# Shaping a Nanobody Interface with Acylphosphatase

The target is an acylphosphatase sequence from Methanofollis: MTGVHRIEMGVNGRVQGVGYRSFVAGCAARTGVSGYVRNLPDGTVEIVAEGDAADLATFLDAVEAQDEPVISVEGITISLTEPTGEFTGFDARFGDRKEEIFKRSMLALDLMKEVLKTEENLLAEQKKTNKLLEEILKIRQQ

The binder starts as this nanobody: DVQLVESGGGLVQPGGSLRLSCAASESISKIKVMAWYRQGPGEQRELVAVIMRSGFASYADSVKGRFTISRDNAKNMVYLLMSNLRPEDTAVYYCNRFSPEPWGQGTQVTVSS

The two are predicted to dock like this:
């Protein structure tokens, strides 16, 4: 029977400044794994988790955040390492507040660009729909 | 329950390659994490590779760059492609969910000069 396992993860995508660390901490609380999550300077998120295999499998599936509207996990790297037993709980680690605020501001701008692009696409589809309706009305008047 | 049957092991020389197969009795599309484990002579069973439902895969440091895990949902198969094999890769290899009970019989891989 396997005992405690340890995974070390690198997560890339839209995962900083979007509440991902708090999301991961919630996943850890539900599964009972111990460890930490923190943002790295290269834009990725580091997660270290220890627990039994079943808890870690549930945790791994959950941290993909597939149903979250803002969080977007694009890739996960996982290293399997020897457990250390160093953790008593799961810690969401935060870095420099100034850097965190800046990253959130830049992400908010990126998300606004996406919303504006979506609105442009919707307007284009509305124009297509209106043209089709006009053609239908012409046919019926004939 | 899903039954998992390992195959594809054998005797191979150092530097050689083998592809292990794991046949599932039911659809594997719902299984969150599939994994390969191994147990060498007198050793504890260790996790070798995992593949998530999404297709993301990860490996133990000792096999990284040499082993590739994959899954074929249409055939209900999980594979472990092993290349550049070393004597220390000699073990019984087991396929399982990341939560490892119960174990199958495994498939023996022997790497011998």
């Amino acid at each position: 029977m396997t005992g405690v396992h340890r995974i070390e993860m690198g997560v890339n995508g839209r995962v900083q400044g979007v509440g991902y660390r708090s999301f991961v901490a919630g996943c850890a609380a539900r599964t009972g794994v111990s460890g930490y999550v923190r943002n790295l300077p290269d834009g990725t998120v580091e997660i270290v988790a220890e627990g039994d295999a079943a808890d870690l499998a549930t945790f791994l599936d959950a941290v993909e955040a597939q149903d979250e509207p803002v969080i977007s996990v694009e890739g996960i790297t996982i290293s399997l390492t020897e457990p250390t037993g160093e953790f008593t709980g799961f810690d969401a680690r935060f870095g420099d507040r100034k850097e965190e605020i800046f990253k959130r501001s830049m992400l908010a701008l990126d998300l606004m660009k996406e919303v504006l692009k979506t609105e442009e696409n919707l307007l284009a589809e509305q124009k297509k729909t209106n043209k089709l309706l006009e053609e239908i009305l012409k046919i019926r008047q004939q | 329950d899903v039954q998992l049957v390992e195959s594809g092991g054998g005797l191979v020389q150092p530097g050689g390659s083998l592809r292990l197969s794991c046949a599932a009795s039911e659809s594997i599309s719902k299984i969150k994490v599939m994994a390969w484990y191994r147990q060498g002579p007198g050793e504890q069973r260790e996790l070798v590779a995992v593949i998530m439902r999404s297709g993301f895969a990860s490996y133990a440091d000792s096999v990284k760059g040499r082993f590739t895990i994959s899954r074929d949902n249409a055939k209900n198969m999980v594979y472990l492609l092993m290349s550049n094999l070393r004597p220390e890769d000699t073990a019984v290899y087991y396929c399982n969910r990341f939560s490892p009970e119960p174990w199958g019989q495994g498939t023996q891989v022997t790497v011998s000069s």

The site combines a target helix, bearing Ala57, Leu60, Asp61 and Glu64, with a strand bearing the nonpolar Ile76, Ile78 and Leu80. All three binding loops of the nanobody, CDR1 to CDR3, touch the target. Numbering runs sequentially along each chain rather than following an antibody convention. Every structure and binding verdict here is a computed prediction, not a measurement.

## CDR2 and CDR3 at the edges of the site

The first variant, Ser54Asn/Phe56Val, alters the binder's CDR2. Ser54 hydrogen-bonds to target Glu64, while Phe56 lies against Glu64 and the strand from Glu74 to Ile76. Under these substitutions, the interface is predicted to become much weaker. No reliable bound arrangement emerges, so the loss cannot be traced to either position.

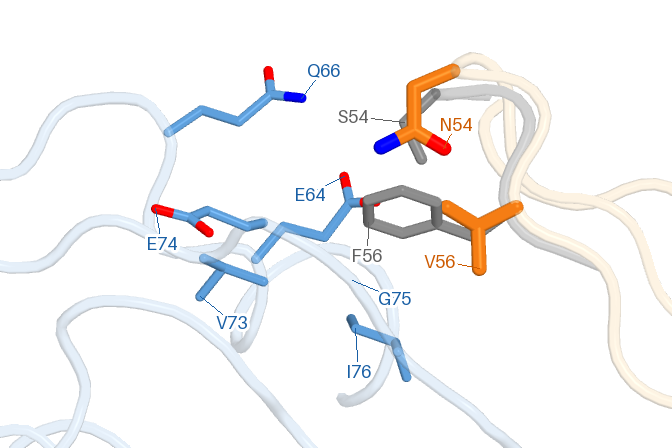
Ser54Asn/Phe56Val is laid onto the starting pose near target Glu64 and Ile76, with old side chains gray, new ones orange and target residues blue. Throughout, dashed lines are the polar contacts of just the one model drawn; the discussion ignores those that don't recur across predictions.

Pro100Gln replaces a CDR3 proline that rests on target Thr2. The predicted verdict is strongly favorable, and this variant becomes the current lead. Gln100 meets target Ala53 and Ala54. Binder Val50, Phe56 and Ser58 gain strand contacts, although Phe98 leaves target Ala53 and Leu56. Such widespread changes suggest that lifting proline's backbone constraint lets the nanobody settle differently.

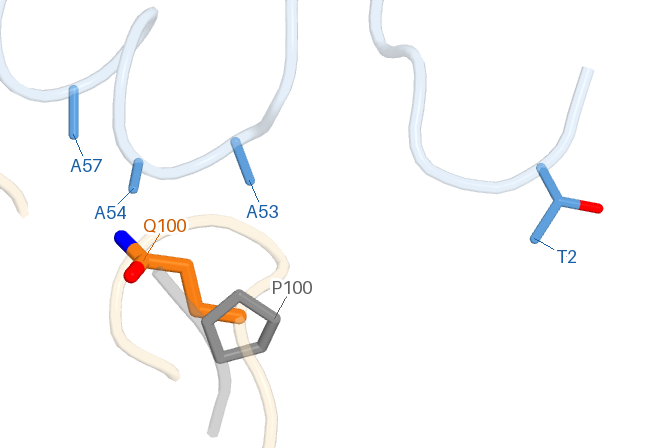
Pro100Gln is shown with target Thr2, Ala53, Ala54 and Ala57.

Phe56Leu/Ser99Lys changes a ring covering target Glu64 and Val73 to Gly75, and a serine that grazes His5, Ala53 and Leu80. The pair pushes predicted binding upward and is carried forward. Leu56 contacts target Glu64, Glu74 and Ile76, and Lys99 lies along His5 and Leu80. Longer reach at 99 or a closer fit at 56 could account for the gain.

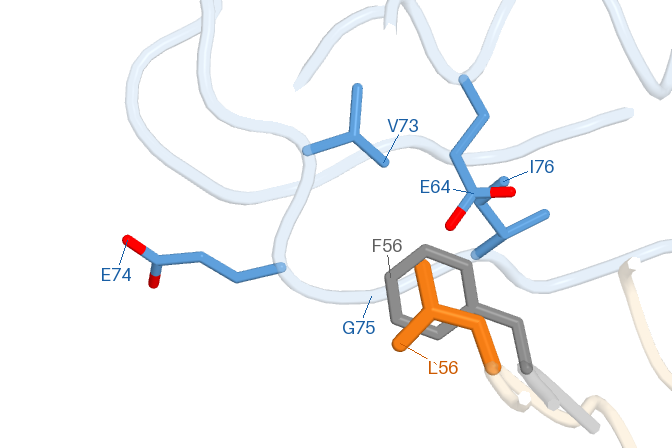
Phe56Leu is shown with target Glu64 and Val73 through Ile76.

## The helix face and the nonpolar center

Lys32Ser/Val33Thr/Leu56Ser/Phe98Trp spans all three loops. Lys32 touches target Asp61, Val33 touches Leu60, Leu56 covers Glu64, Glu74 and Ile76, and Phe98 now sits among Ile7, Leu60 and Leu80. The prediction: a much worse binder, with no dependable placement on the target. Hydroxyl groups may suit the nonpolar contacts poorly, or tryptophan may be too large.

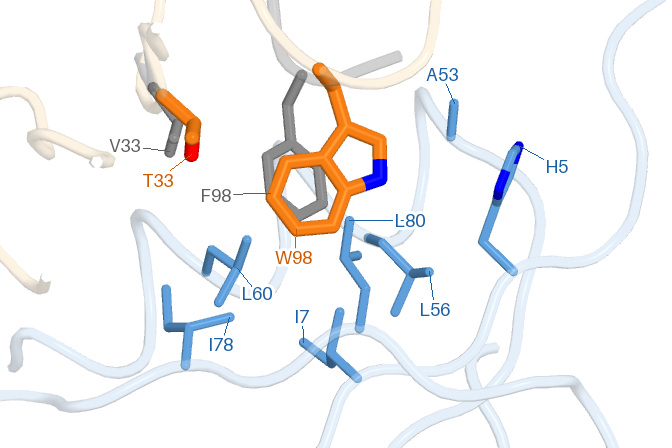
Phe98Trp and Val33Thr are shown with target Ile7, Leu60 and Leu80.

Lys32Pro/Met52Leu replaces the lysine beside target Asp61 and a methionine against Leu60 and Ile76. The modeled interface becomes neither stronger nor weaker, so the current lead stands. Pro32 adds target Ala57, while Leu52 keeps Ile76 and exchanges Leu60 for Glu64, apparently an even trade.

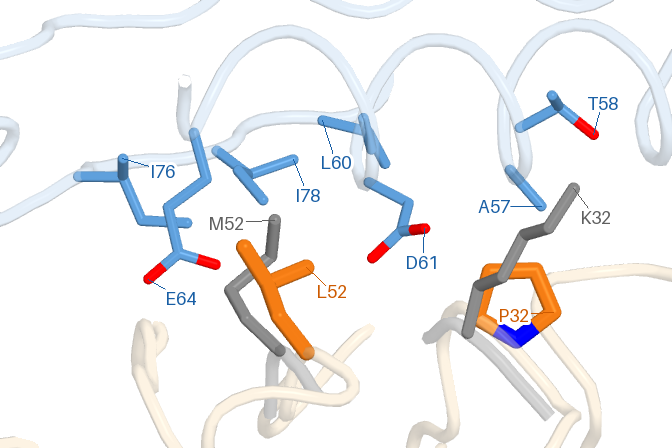
Lys32Pro/Met52Leu is shown with target Ala57, Leu60, Asp61, Glu64 and Ile76.

Next comes Lys32Gly/Ser58Glu/Arg97His/Phe98Tyr. Lys32 meets target Asp61, Ser58 touches Thr77 and hydrogen-bonds to the Ile78 backbone, Arg97 skims Ala57, and Phe98 occupies the nonpolar center. The computed verdict is strongly unfavorable, and no trustworthy pose is available to explain it. A charge beside the strand or a hydroxyl in the center could be costly to bury.

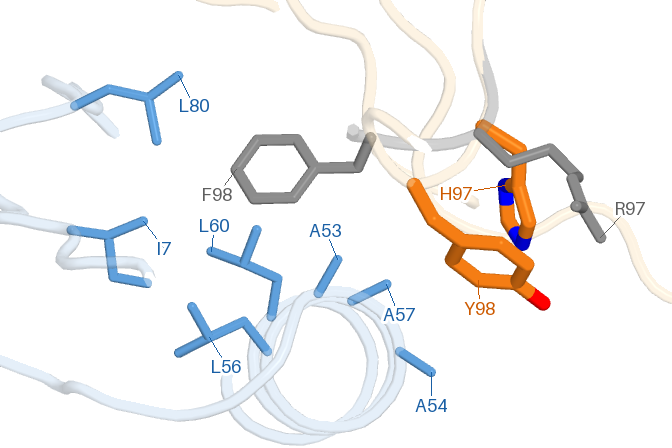
Phe98Tyr and Arg97His are laid onto the current lead's pose near target Ile7, Ala57, Leu60 and Leu80.

Ile28Leu/Lys32Pro changes two CDR1 residues, one without persistent target contact and one adjoining Asp61. Predicted binding hardly moves, and neither is adopted. Leu28 likewise finds no lasting partner, and Pro32 preserves the contact with target Asp61.

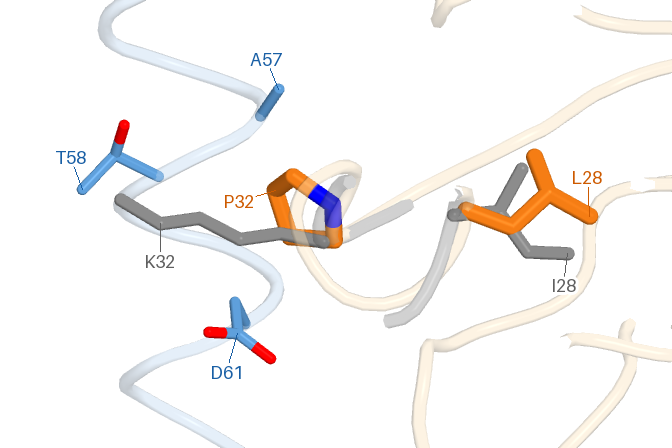
Ile28Leu/Lys32Pro is shown with target Ala57, Thr58 and Asp61.

Lys32Pro alone removes a positive charge beside target Asp61. The expected result: no appreciable change in binding, leaving the current lead in place. Pro32 touches target Ala57 and Asp61, while binder Phe98 loses Leu80. The lysine's charge therefore seems dispensable, despite its acidic neighbor.

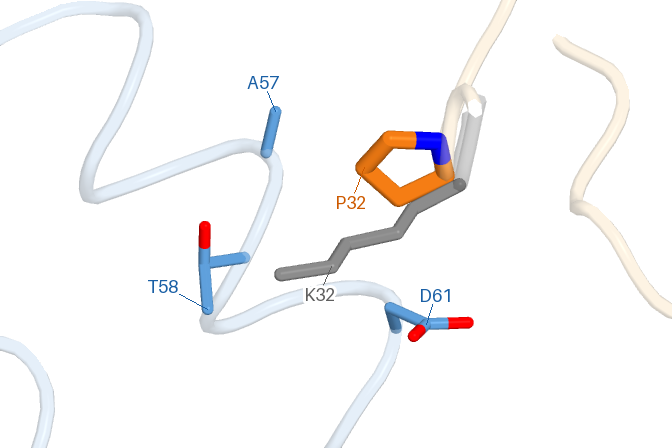
Lys32Pro is shown beside target Ala57, Thr58 and Asp61.

## Polar contacts and the strand surface

Arg53His/Ser54Lys/Ser58Asp/Phe98Tyr alters the salt bridge from Arg53 to target Asp61, the serines' hydrogen bonds to Glu64 and Ile78, and the central phenylalanine. Under this set, the interface is predicted to weaken. The nanobody adopts a different pose: His53 hydrogen-bonds to target Asp61, Lys54 pairs with Asp61 and Glu64, Asp58 moves to His5, and Tyr98 to Asp52. These new polar bonds apparently do not repay the lost backbone bond and central packing.

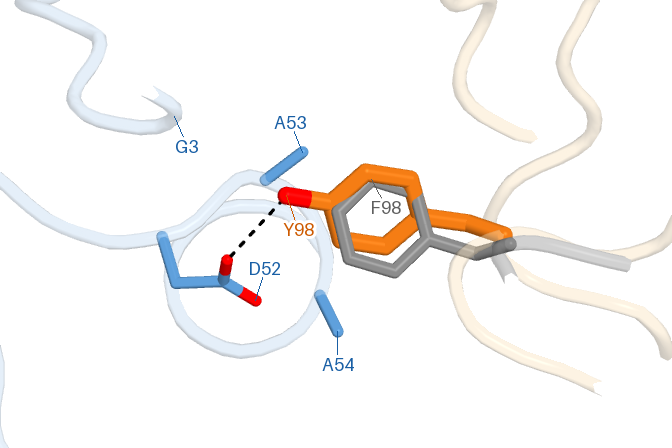
Phe98Tyr is shown near target Asp52, Ala53 and Ala54, with the earlier binder laid onto the new pose.

In Ile28Leu/Leu56Phe/Lys99Thr/Gln100Gly, the outgoing Ile28 has no regular partner, Leu56 meets target Glu64, Glu74 and Ile76, Lys99 meets His5 and Leu80, and Gln100 meets Ala53 and Ala54. The modeled verdict is strongly unfavorable. Phe56 resumes its earlier contacts, but Thr99 reaches only target Ala53, which Gly100 merely brushes. Binder Leu47, Val50 and Ser58 lose packing against Leu80 or Ile78, suggesting a loosened hold on the strand.

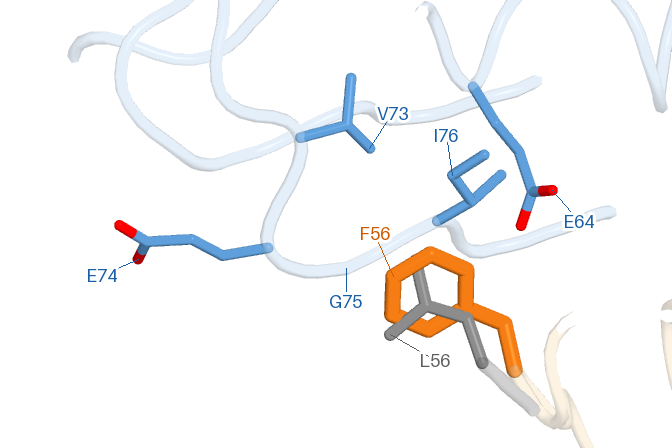
Leu56Phe is shown with target Glu64 and Val73 through Ile76.

Ile28Leu/Lys32Pro/Met52Leu/Lys99Glu combines familiar substitutions with a charge reversal. Ile28 lacks a steady contact, Lys32 adjoins target Asp61, Met52 touches Leu60 and Ile76, and Lys99 lies on His5 and Leu80. Together they raise predicted binding, and all four enter the current lead. Pro32 and Leu52 repeat their earlier contacts, while Glu99 retains the lysine's packing and adds a hydrogen bond to target His5. Because the other substitutions appear neutral in earlier variants, Glu99 is a plausible contributor, but it is not tested alone.

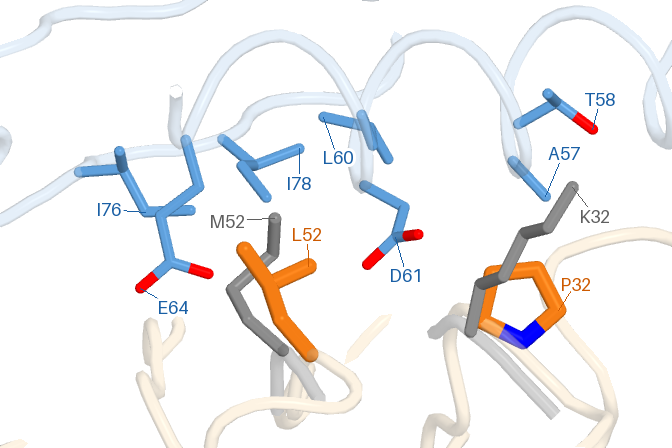
Met52Leu and Lys32Pro are shown with target Ala57, Asp61, Glu64 and Ile76.

## The rim along the helix

Pro32Phe/Val50Leu/Glu99Arg/Gln100Leu replaces residues that contact, respectively, target Ala57 and Asp61, Ile78, His5 and Leu80, and Ala53 and Ala54. The prediction: a worse binder. Phe32 adds target Thr58, Leu50 keeps Ile78, Arg99 still bonds to His5, and Leu100 retains only Ala53. Binder Ser58, however, loses its packing on Ile78 and a hydrogen bond to the Ile76 backbone present in the current lead. The added bulk may displace it.

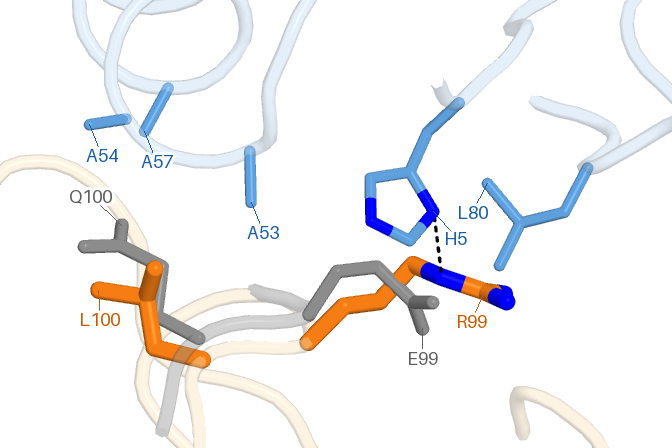
Glu99Arg and Gln100Leu are shown with target His5, Ala53, Ala54 and Leu80.

Gln100Ala shortens the side chain lying on target Ala53 and Ala54. The interface is expected to stay about as strong, and Gln100 is retained. Ala100 scarcely reaches Ala53, and binder Phe98 loses target Ala57. This tolerance suggests that the earlier gain at position 100 owes more to removing proline than to glutamine's own contacts.

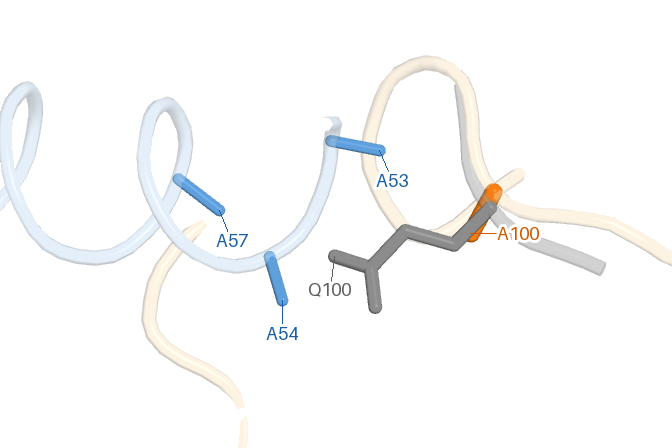
Gln100Ala is shown with target Ala53, Ala54 and Ala57.

Pro32Gln exchanges a rigid residue against target Ala57 and Asp61 for a flexible, polar one. The predicted verdict is neutral, so Pro32 stays. Gln32 touches only Asp61. Lysine, proline and glutamine all fare similarly, implying a permissive position.

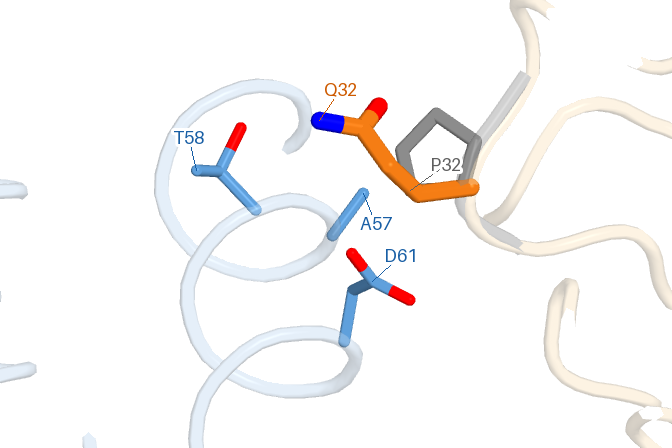
Pro32Gln is shown with target Ala57, Thr58 and Asp61.

## The strand edge and the adjoining center

Arg53Gly/Leu56Val/Ala57Gly/Ser58Arg remodels CDR2. Arg53 pairs with target Asp61, Leu56 covers Glu64 and Ile76, the binder's Ala57 grazes Ile76, and Ser58 bonds to the backbone of Ile76 and Ile78. The set drives predicted binding sharply downward. Arg58 gains a salt bridge to target Glu64 and a bond to the Glu74 backbone, but the Asp61 bridge disappears, Val56 makes only glancing contact, and binder Ser54 loses its bond to Glu64. Two glycines may also leave the loop too flexible.

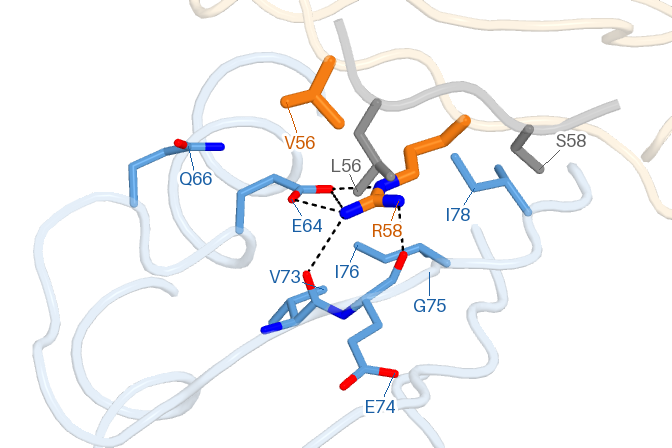
Ser58Arg and Leu56Val are shown with target Glu64, Glu74, Ile76 and Ile78.

Phe98Ser/Glu99Leu replaces the ring among target Ile7, Ala57, Leu60 and Leu80, and the glutamate bonded to His5. The computed result: a much worse binder. Ser98 only skims target Ala53 and Ala57, Leu99 keeps its packing without the hydrogen bond, and binder Ser58 loses its bond to Ile76. Emptying the nonpolar center is a likely cost, though the two substitutions are not separated.

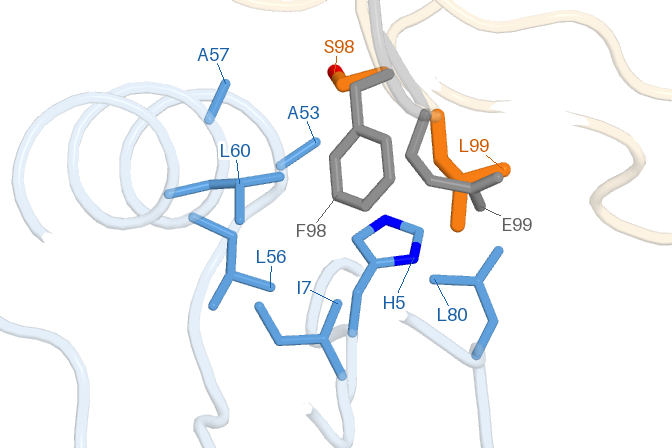
Phe98Ser/Glu99Leu is shown with target His5, Ile7, Leu60 and Leu80.

## The whole interface

The best design carries Ile28Leu/Lys32Pro/Met52Leu/Phe56Leu/Ser99Glu/Pro100Gln. Its interface is modeled with confidence, and it is predicted to bind far better than the starting nanobody.

Its sequence is: DVQLVESGGGLVQPGGSLRLSCAASESLSKIPVMAWYRQGPGEQRELVAVILRSGLASYADSVKGRFTISRDNAKNMVYLLMSNLRPEDTAVYYCNRFEQEPWGQGTQVTVSS

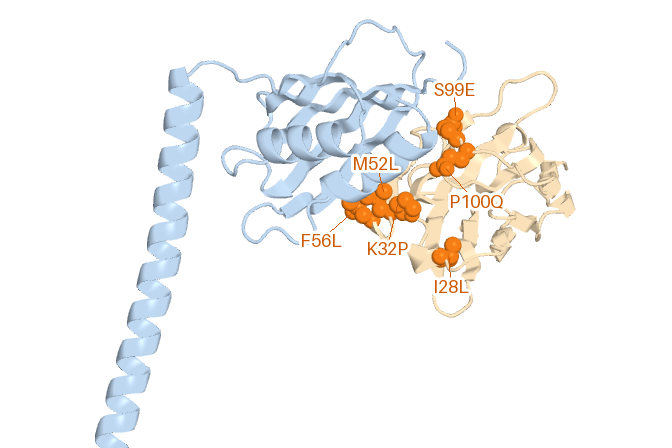
The final complex shows the target in pale blue and the binder in pale orange, with side chains that differ from the start as orange spheres.

The predictions favor a nonpolar center bordered by well-placed polar groups. Binder Phe98 sits among target Ile7, Leu60 and Leu80, supported by aliphatic side chains at 33, 47, 50, 52 and 56. Arg53 and Ser54 engage the target's acidic Asp61 and Glu64, and the small Ser58 bonds to the strand backbone. Position 99 appears to benefit from reaching target His5 and Leu80, with glutamate in the best combination. Position 100 accepts glutamine or alanine, and 28 and 32 tolerate some variation.

The predictions argue against proline at 100. They also disfavor variants that replace Phe98, put a charge at 58, or shrink 56 to valine or serine, although each of these warnings rests on substitutions made in combination. New salt bridges are not expected to rescue a variant that gives up established packing and polar contacts.